The binder covers a largely helical, hydrophobic face of a DUF3995 domain-containing protein. Leucines and aromatic residues line this surface, with charged side chains toward either end.

Target sequence: MTLPEAPPTPTPTPTAPRSAAWWCGWLLIATGIVHLGYGTIVYWSDLTDIATSGLGGASGDVDRERCFWFLLAGPAMLMTGAWARREYARQGTVPRILAWYLLFLGSLALLMPDGGFWLFLPQSALAFRAAARGPDRAAETAH

The starting design is a minibinder of 79 residues in three helices: MLKKMFKLMIKSIKLTIAIFKAVDEGTDESEEEVLEAANEKKEAVEDLLEEAKEEGVPKLQIGFLEAQLAQVEYLIENN

Predicted complex (target, then binder):
Amino acid sequence: MTLPEAPPTPTPTPTAPRSAAWWCGWLLIATGIVHLGYGTIVYWSDLTDIATSGLGGASGDVDRERCFWFLLAGPAMLMTGAWARREYARQGTVPRILAWYLLFLGSLALLMPDGGFWLFLPQSALAFRAAARGPDRAAETAH
Amino acid sequence: MLKKMFKLMIKSIKLTIAIFKAVDEGTDESEEEVLEAANEKKEAVEDLLEEAKEEGVPKLQIGFLEAQLAQVEYLIENN
């Protein structure tokens, strides 16, 4: 018994609105949030000292400067992720410079293995793959 | 130095919020807020970078700041 040919399914496959390019920005934002949370926990004593003595009181302290260099990357990642989302909305892909930026940040894991920079290496690879695929057609037709 | 680092973090967050707002709203006003916040972050990075170079901060941290500067300049030029 052969089934009759059904009418074409009315559900077109969405053109990859959740492709690698779509996810690059969100994953980076999530990484930034995790990075800030982790840094807040790890450097909690330094942060409370800064809160009680002020930013000027912490100047020149190696531990507190290390805390701020670590934490500074969090908002940078959030900004970069938001920027990737904006470029996706405009062009349907992510800029190749984002992939290079993430590779640079991931390479910092070789110098600071405890810093959580390891997370940037898979994200760099994702960004390079997304850039190599070219624009998502759905986002491109919306320009 | 810590004050400028904090300022840079605040400007990065402000720019992040402006970008999300522009993606959500898509208005000319929201995109102008992105450019304004981007210029503010650029100034904060430049101020911190200048002080970091004067104090002899390791080249890794200098490179990190220069990468942020290049990124925000790219955003401004390609807006």

Nothing here rests on a binding measurement; the structures and the effects are all predictions. Each step changes binder positions in the working design, the best so far, and the changes carry forward only where stated.

## Step 1: positions 5 and 61

What happens with M to I at position 5 and Q to K at position 61?

Prediction: Modelled binding is about unchanged, so the working design stays. On binder helix 1, I5 touches target F68, W69 and L72, as methionine does. On helix 3, K61 takes over the contact with target W69. Both replacements seem to do the old job.

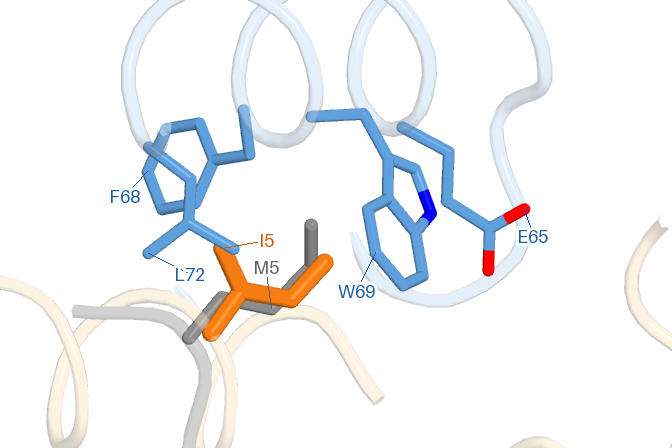
M to I at position 5 near target F68, W69 and L72, with the old side chain gray, the new one orange and target residues blue. Each close-up shows one of several predicted models, with close polar atoms joined by dashes; the discussion ignores those that don't recur across predictions.

## Step 2: positions 23 and 31

How does the design fare with V to K at position 23 and E to R at position 31?

Prediction: There is a large predicted loss, and the model cannot place the binder reliably. In the working design, binder V23 rests against target R86 and binder E31 forms a salt bridge with it. Positive side chains here would remove that attraction and probably repel the arginine.

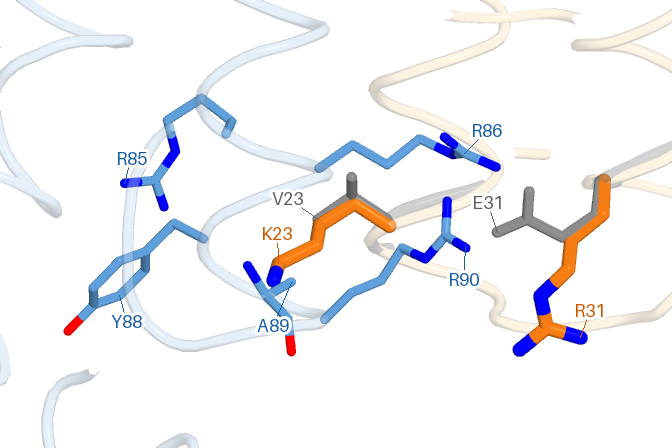
V to K at position 23 and E to R at position 31, near target R85, R86 and R90.

## Step 3: positions 67 and 74

On helix 3, what follows from A to K at position 67 and Y to F at position 74?

Prediction: By the model, this variant is far less likely to bind, and its placement is uncertain. Beforehand, binder A67 lies against target Y101, and binder Y74 against target W83 and I97. A long, charged lysine may not fit where alanine sits, though this step alone cannot separate the changes.

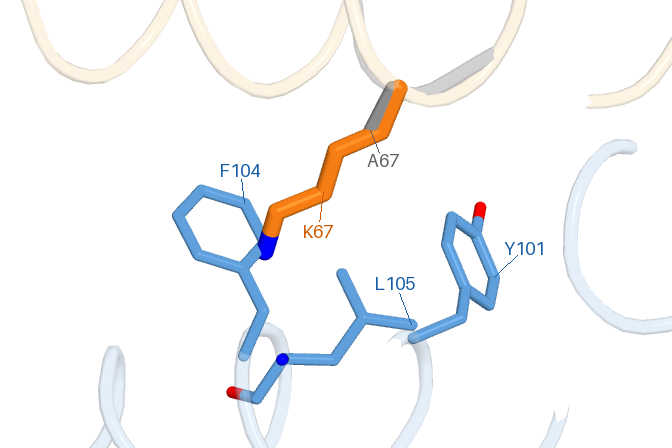
A to K at position 67, near target Y101, F104 and L105.

## Step 4: positions 5 and 74

What if Y to F at position 74 comes with M to Q at position 5 instead?

Prediction: Predicted binding is improved, and both changes enter the working design. Binder Q5 gives up target W69, still touches F68 and L72, and adds a hydrogen bond to the backbone of E65. Binder F74 meets target W83 and I97 without needing a hydroxyl. Either change could supply the gain, and the result suggests that lysine was the trouble in step 3.

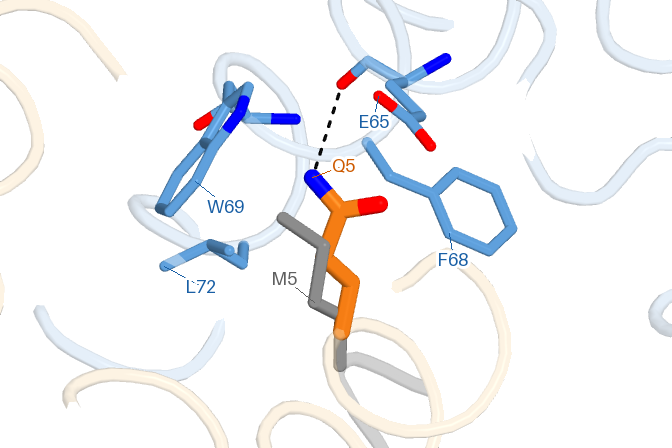
M to Q at position 5, near target E65, F68, W69 and L72.

## Step 5: positions 63 and 74

What do G to N at position 63 and F to T at position 74 do?

Prediction: They reduce predicted binding. Binder N63 reaches target F104, which glycine only grazes, but binder T74 loses target I97 while keeping W83. Threonine is probably too short to cover the patch that an aromatic ring spans.

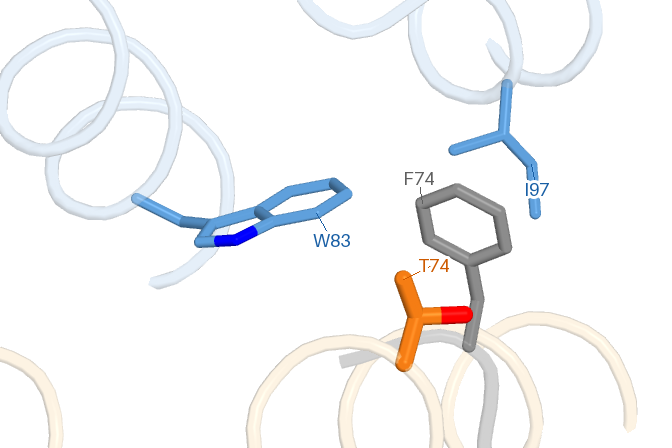
F to T at position 74, near target W83 and I97.

## Step 6: positions 15 and 71

How does the interface take L to K at position 15 and Q to M at position 71?

Prediction: Computed binding falls sharply, leaving no dependable complex. In the working design, binder L15 and Q71 both touch target M79, and the glutamine hydrogen-bonds to target T80. Methionine cannot replace that bond, and lysine brings charge to a greasy contact; either could be responsible.

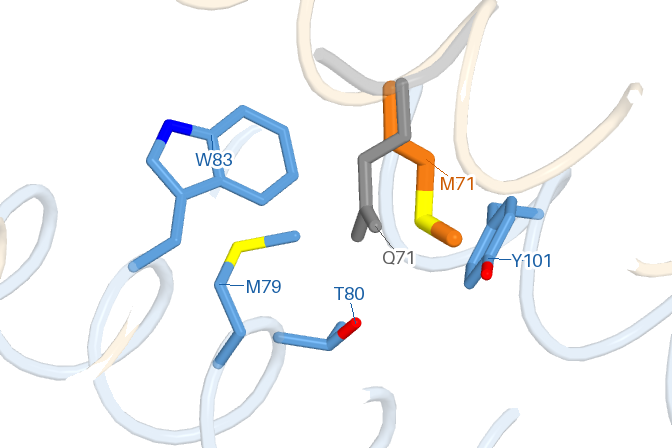
Q to M at position 71, near target M79, T80, W83 and Y101.

## Step 7: positions 1 and 31

What comes of M to L at position 1 and E to I at position 31?

Prediction: The predicted loss is large, and the binder finds no clear seat. Binder M1 ordinarily lies against target E65 and W69, and leucine is a mild substitute. Isoleucine cannot form the salt bridge to target R86, which seems the likelier cause.

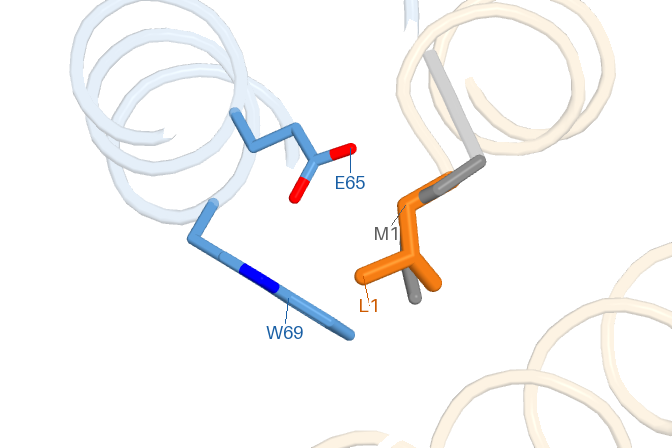
M to L at position 1, near target E65 and W69.

## Step 8: positions 16 and 65

What is the effect of T to V at position 16 and L to I at position 65?

Prediction: Predicted binding is greatly reduced. Binder I65 still meets target W69. Binder V16 touches target L78 and M79, but threonine's hydrogen bond to the M79 backbone is gone. Valine has nearly the same shape, so the missing hydroxyl may matter, although the branching of isoleucine could also disturb helix 3.

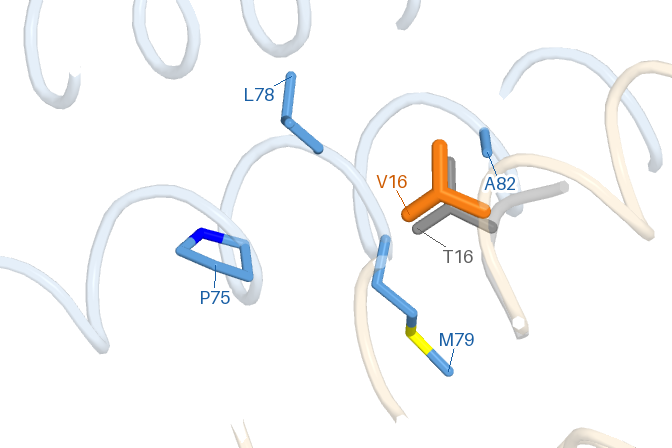
T to V at position 16, near target P75, L78, M79 and A82.

## Step 9: positions 31 and 61

Suppose two side chains shorten, with E to D at position 31 and Q to N at position 61. What then?

Prediction: Modelled binding holds about level, and neither change is kept. Binder D31 still pairs with target R86, and binder N61 still touches target W69. At position 31, charge appears to count for more than length.

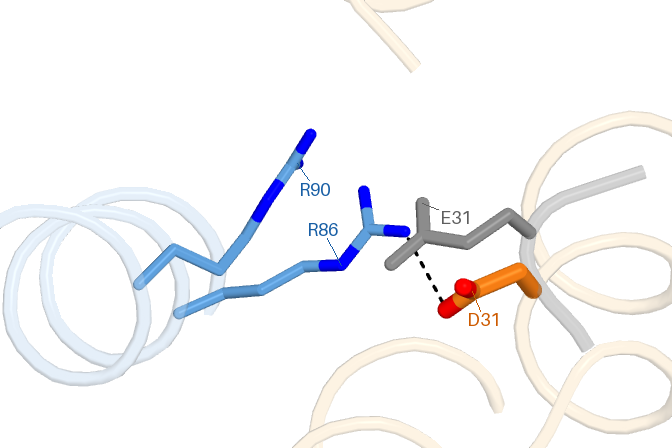
E to D at position 31, near target R86 and R90.

## Step 10: positions 8 and 61

How does the target receive L to D at position 8 and Q to E at position 61?

Prediction: Binding becomes much less likely, by the model, with no trustworthy arrangement of the pair. Before the changes, binder L8 contacts target L72 and binder Q61 contacts target W69. Acids are costly to strip of water, which may explain their poor showing beside these nonpolar residues.

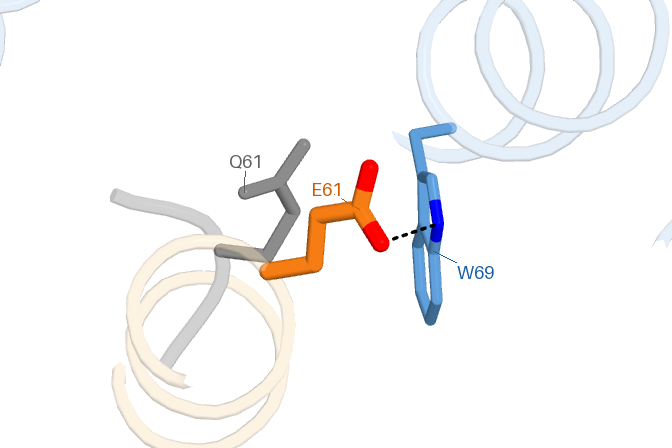
Q to E at position 61, near target W69.

## Step 11: positions 12 and 60

What happens with S to D at position 12 and L to F at position 60?

Prediction: The pair brings a predicted gain and joins the working design. Binder F60 keeps leucine's contacts with target L108, M112 and F117 and adds L111, so the ring plausibly fills this hydrophobic patch better. Binder D12 touches target P75 just as serine does, and the contacts leave its contribution unexplained. Elsewhere, binder Q71 gains a hydrogen bond to target Y101.

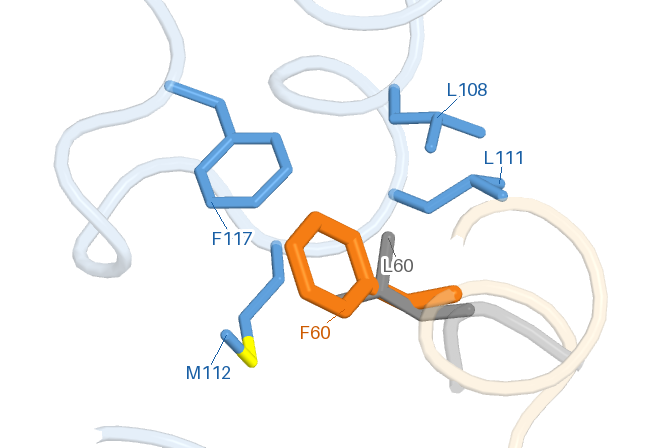
L to F at position 60, near target L108, L111, M112 and F117.

## Step 12: positions 71 and 74

Where do Q to M at position 71 and F to W at position 74 lead?

Prediction: Predicted binding is reduced. Binder W74 adds target P95 to its contacts with W83 and I97. Binder M71 stays against target W83 and Y101 but lacks the hydrogen bonds to T80 and Y101. Those bonds may be worth more than the added ring surface.

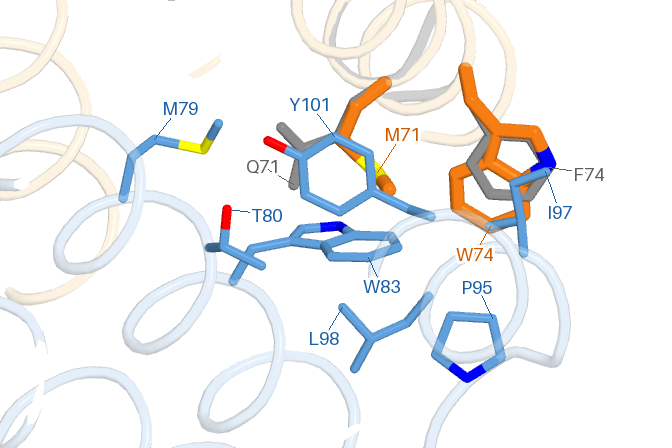
Q to M at position 71 and F to W at position 74, near target T80, W83, P95, I97 and Y101.

## Step 13: positions 31 and 79

What about E to R at position 31 with N to A at position 79?

Prediction: A steep predicted loss follows, and the binding position is unresolved. Both original residues engage target R86, binder E31 by a salt bridge and binder N79 by a hydrogen bond. As in steps 2 and 7, removing the acid is a likely cause, though it never happens alone.

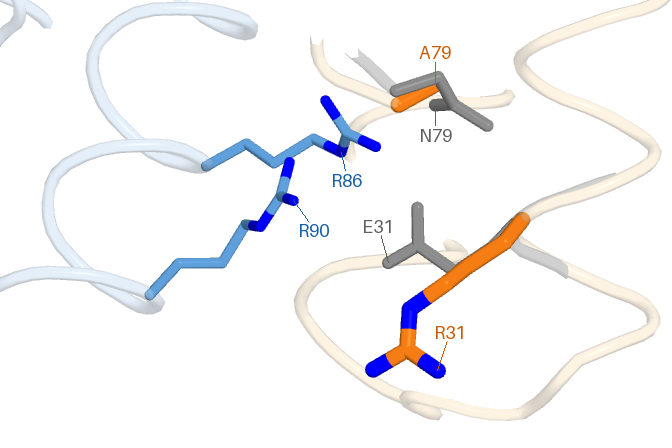
N to A at position 79 and E to R at position 31, near target R86 and R90.

## Step 14: positions 12 and 20

On helix 1, what results from D to M at position 12 and F to Y at position 20?

Prediction: The model finds binding far less likely and offers no convincing complex. In the working design, binder D12 meets target P75, while binder F20 sits against target I29 and A82. Methionine may crowd the proline, or tyrosine may push a hydroxyl into a nonpolar spot.

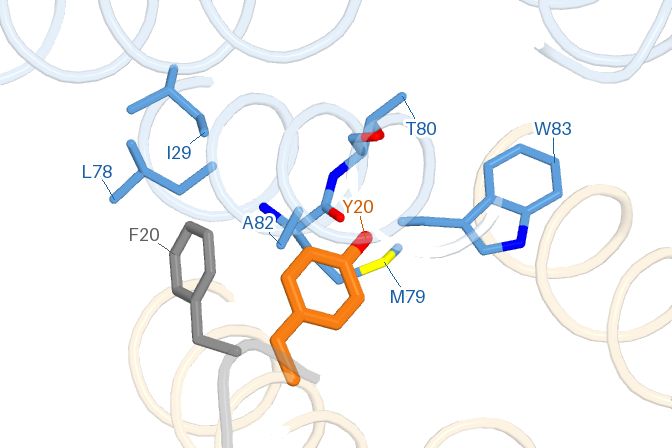
F to Y at position 20, near target I29, L78 and A82.

## Step 15: positions 5 and 67

How do Q to Y at position 5 and A to N at position 67 play out?

Prediction: Computed binding is strongly reduced. Binder Y5 trades the hydrogen bond to the target's E65 backbone for one to W69. Binder N67 bonds to the backbone of target Y101 and touches F104 and L105. These contacts do not readily explain the loss, although both substitutions tried at position 67 are consistent with limited room there.

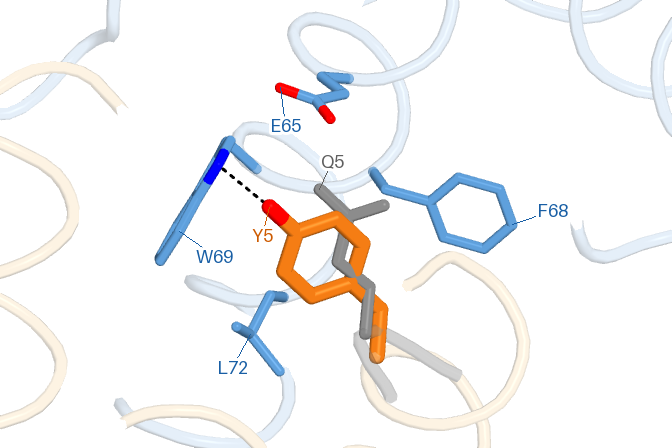
Q to Y at position 5, near target E65, F68 and W69.

## Step 16: positions 19 and 64

What follows from I to E at position 19 and F to Y at position 64?

Prediction: The result is a large predicted loss. Binder E19 gains a hydrogen bond to the backbone of target W83 but loses M79. Binder F64 nestles against target A73, L105 and F117, whereas Y64 only brushes the surface. Added polarity at either site probably disrupts hydrophobic packing.

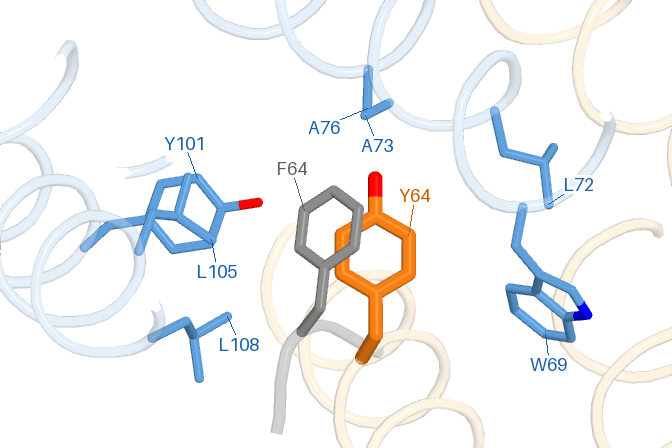
F to Y at position 64, near target W69, L72, A73, A76 and L105.

## Step 17: positions 64 and 68

What do F to S at position 64 and Q to E at position 68 bring?

Prediction: Modelled binding drops heavily, and the binder's location is in doubt. Serine is presumably too small to replace the ring against target A73, L105 and F117. Binder Q68 only skims target A76 and Y101, but a charge there may also be costly.

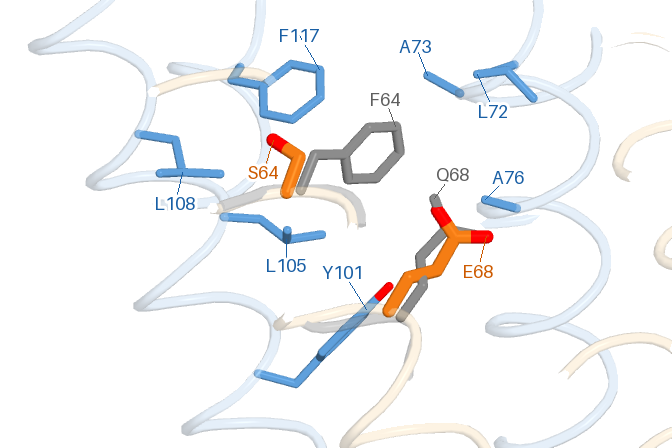
F to S at position 64 and Q to E at position 68, near target A73, A76, Y101, L105 and F117.

## Step 18: positions 5 and 15

How does the design respond to Q to R at position 5 and L to A at position 15?

Prediction: It is much less likely to bind, by the model. Binder R5 replaces the backbone hydrogen bond to target E65 with a salt bridge. Binder A15 no longer reaches target M79, and binder L2 loses target E65 and F68. The new charge pair apparently cannot offset the lost packing.

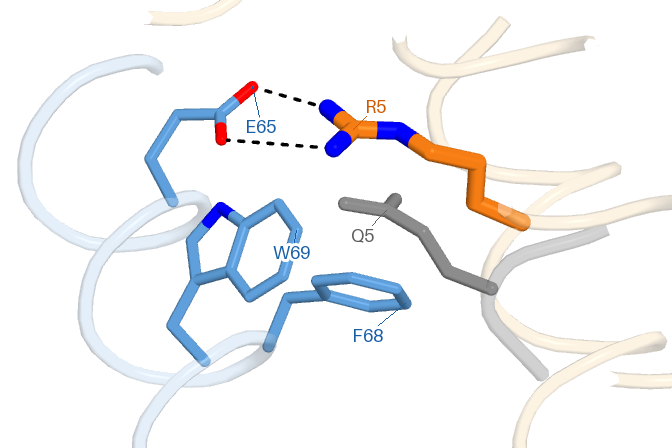
Q to R at position 5, near target E65, F68 and W69.

## Step 19: positions 2 and 9

What is the effect of L to Q at position 2 and M to K at position 9?

Prediction: Predicted binding is sharply reduced, with no reliable fit to the target. In the working design, binder L2 lies among target A58, S59, R64, E65 and F68, and binder M9 against target F68, L71, L72 and P75. Polar replacements probably suit such enclosed positions poorly.

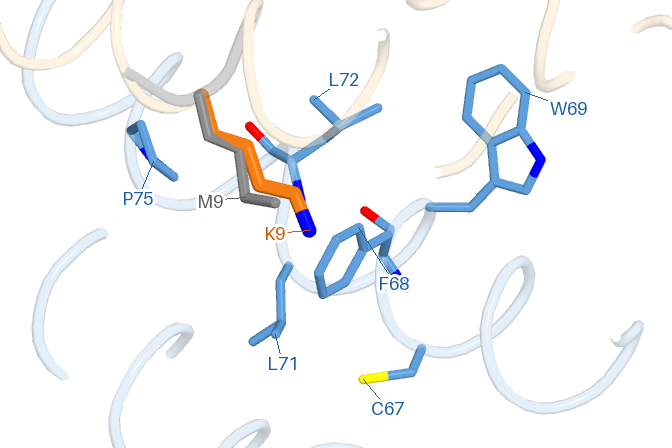
M to K at position 9, near target F68, L71, L72 and P75.

## The resulting design

The best design overall carries Q5 and F74 from step 4 and D12 and F60 from step 11. Its predicted binding is greatly improved over the start, and the model is confident of its interface.

Final sequence: MLKKQFKLMIKDIKLTIAIFKAVDEGTDESEEEVLEAANEKKEAVEDLLEEAKEEGVPKFQIGFLEAQLAQVEFLIENN

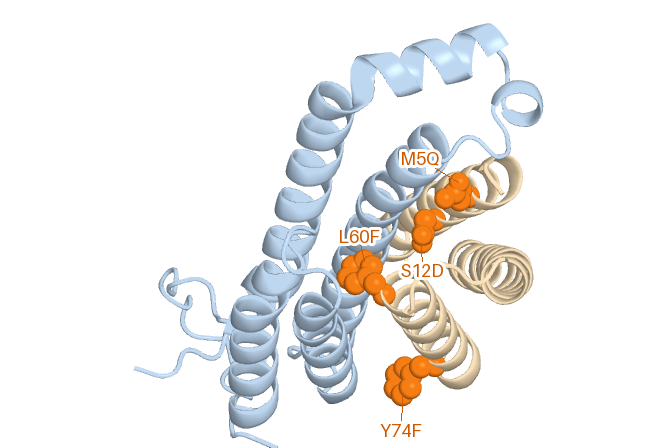
The whole final complex, with the target pale blue, the binder pale orange and side chains that differ from the start as orange spheres.

## What this target wants

Because the changes come in pairs, preferences at single positions are inferences. The predictions favor a broad hydrophobic face on helices 1 and 3. Binder L2, L8, M9, L15, I19 and F20 follow the target from F68 to W83. Phenylalanines at binder positions 60 and 64 cover the patch around target L105, L108 and F117, and another at position 74 spans target W83 and I97.

They also favor a few well-placed polar groups on the binder: glutamine at 5 for the target's E65 backbone, threonine at 16 for its M79 backbone, glutamine at 71 for its T80 and Y101, and either acid at 31 for its R86. Compact residues suit binder positions 12 and 67, aspartate and alanine respectively.

The predictions disfavor positive charge beside target R86, charged replacements for the hydrophobic residues, smaller side chains at binder positions 15, 64 and 74, and tyrosine at 20 or 64. A new hydrogen bond or salt bridge is no assurance of a predicted gain, especially when packing is lost along with it.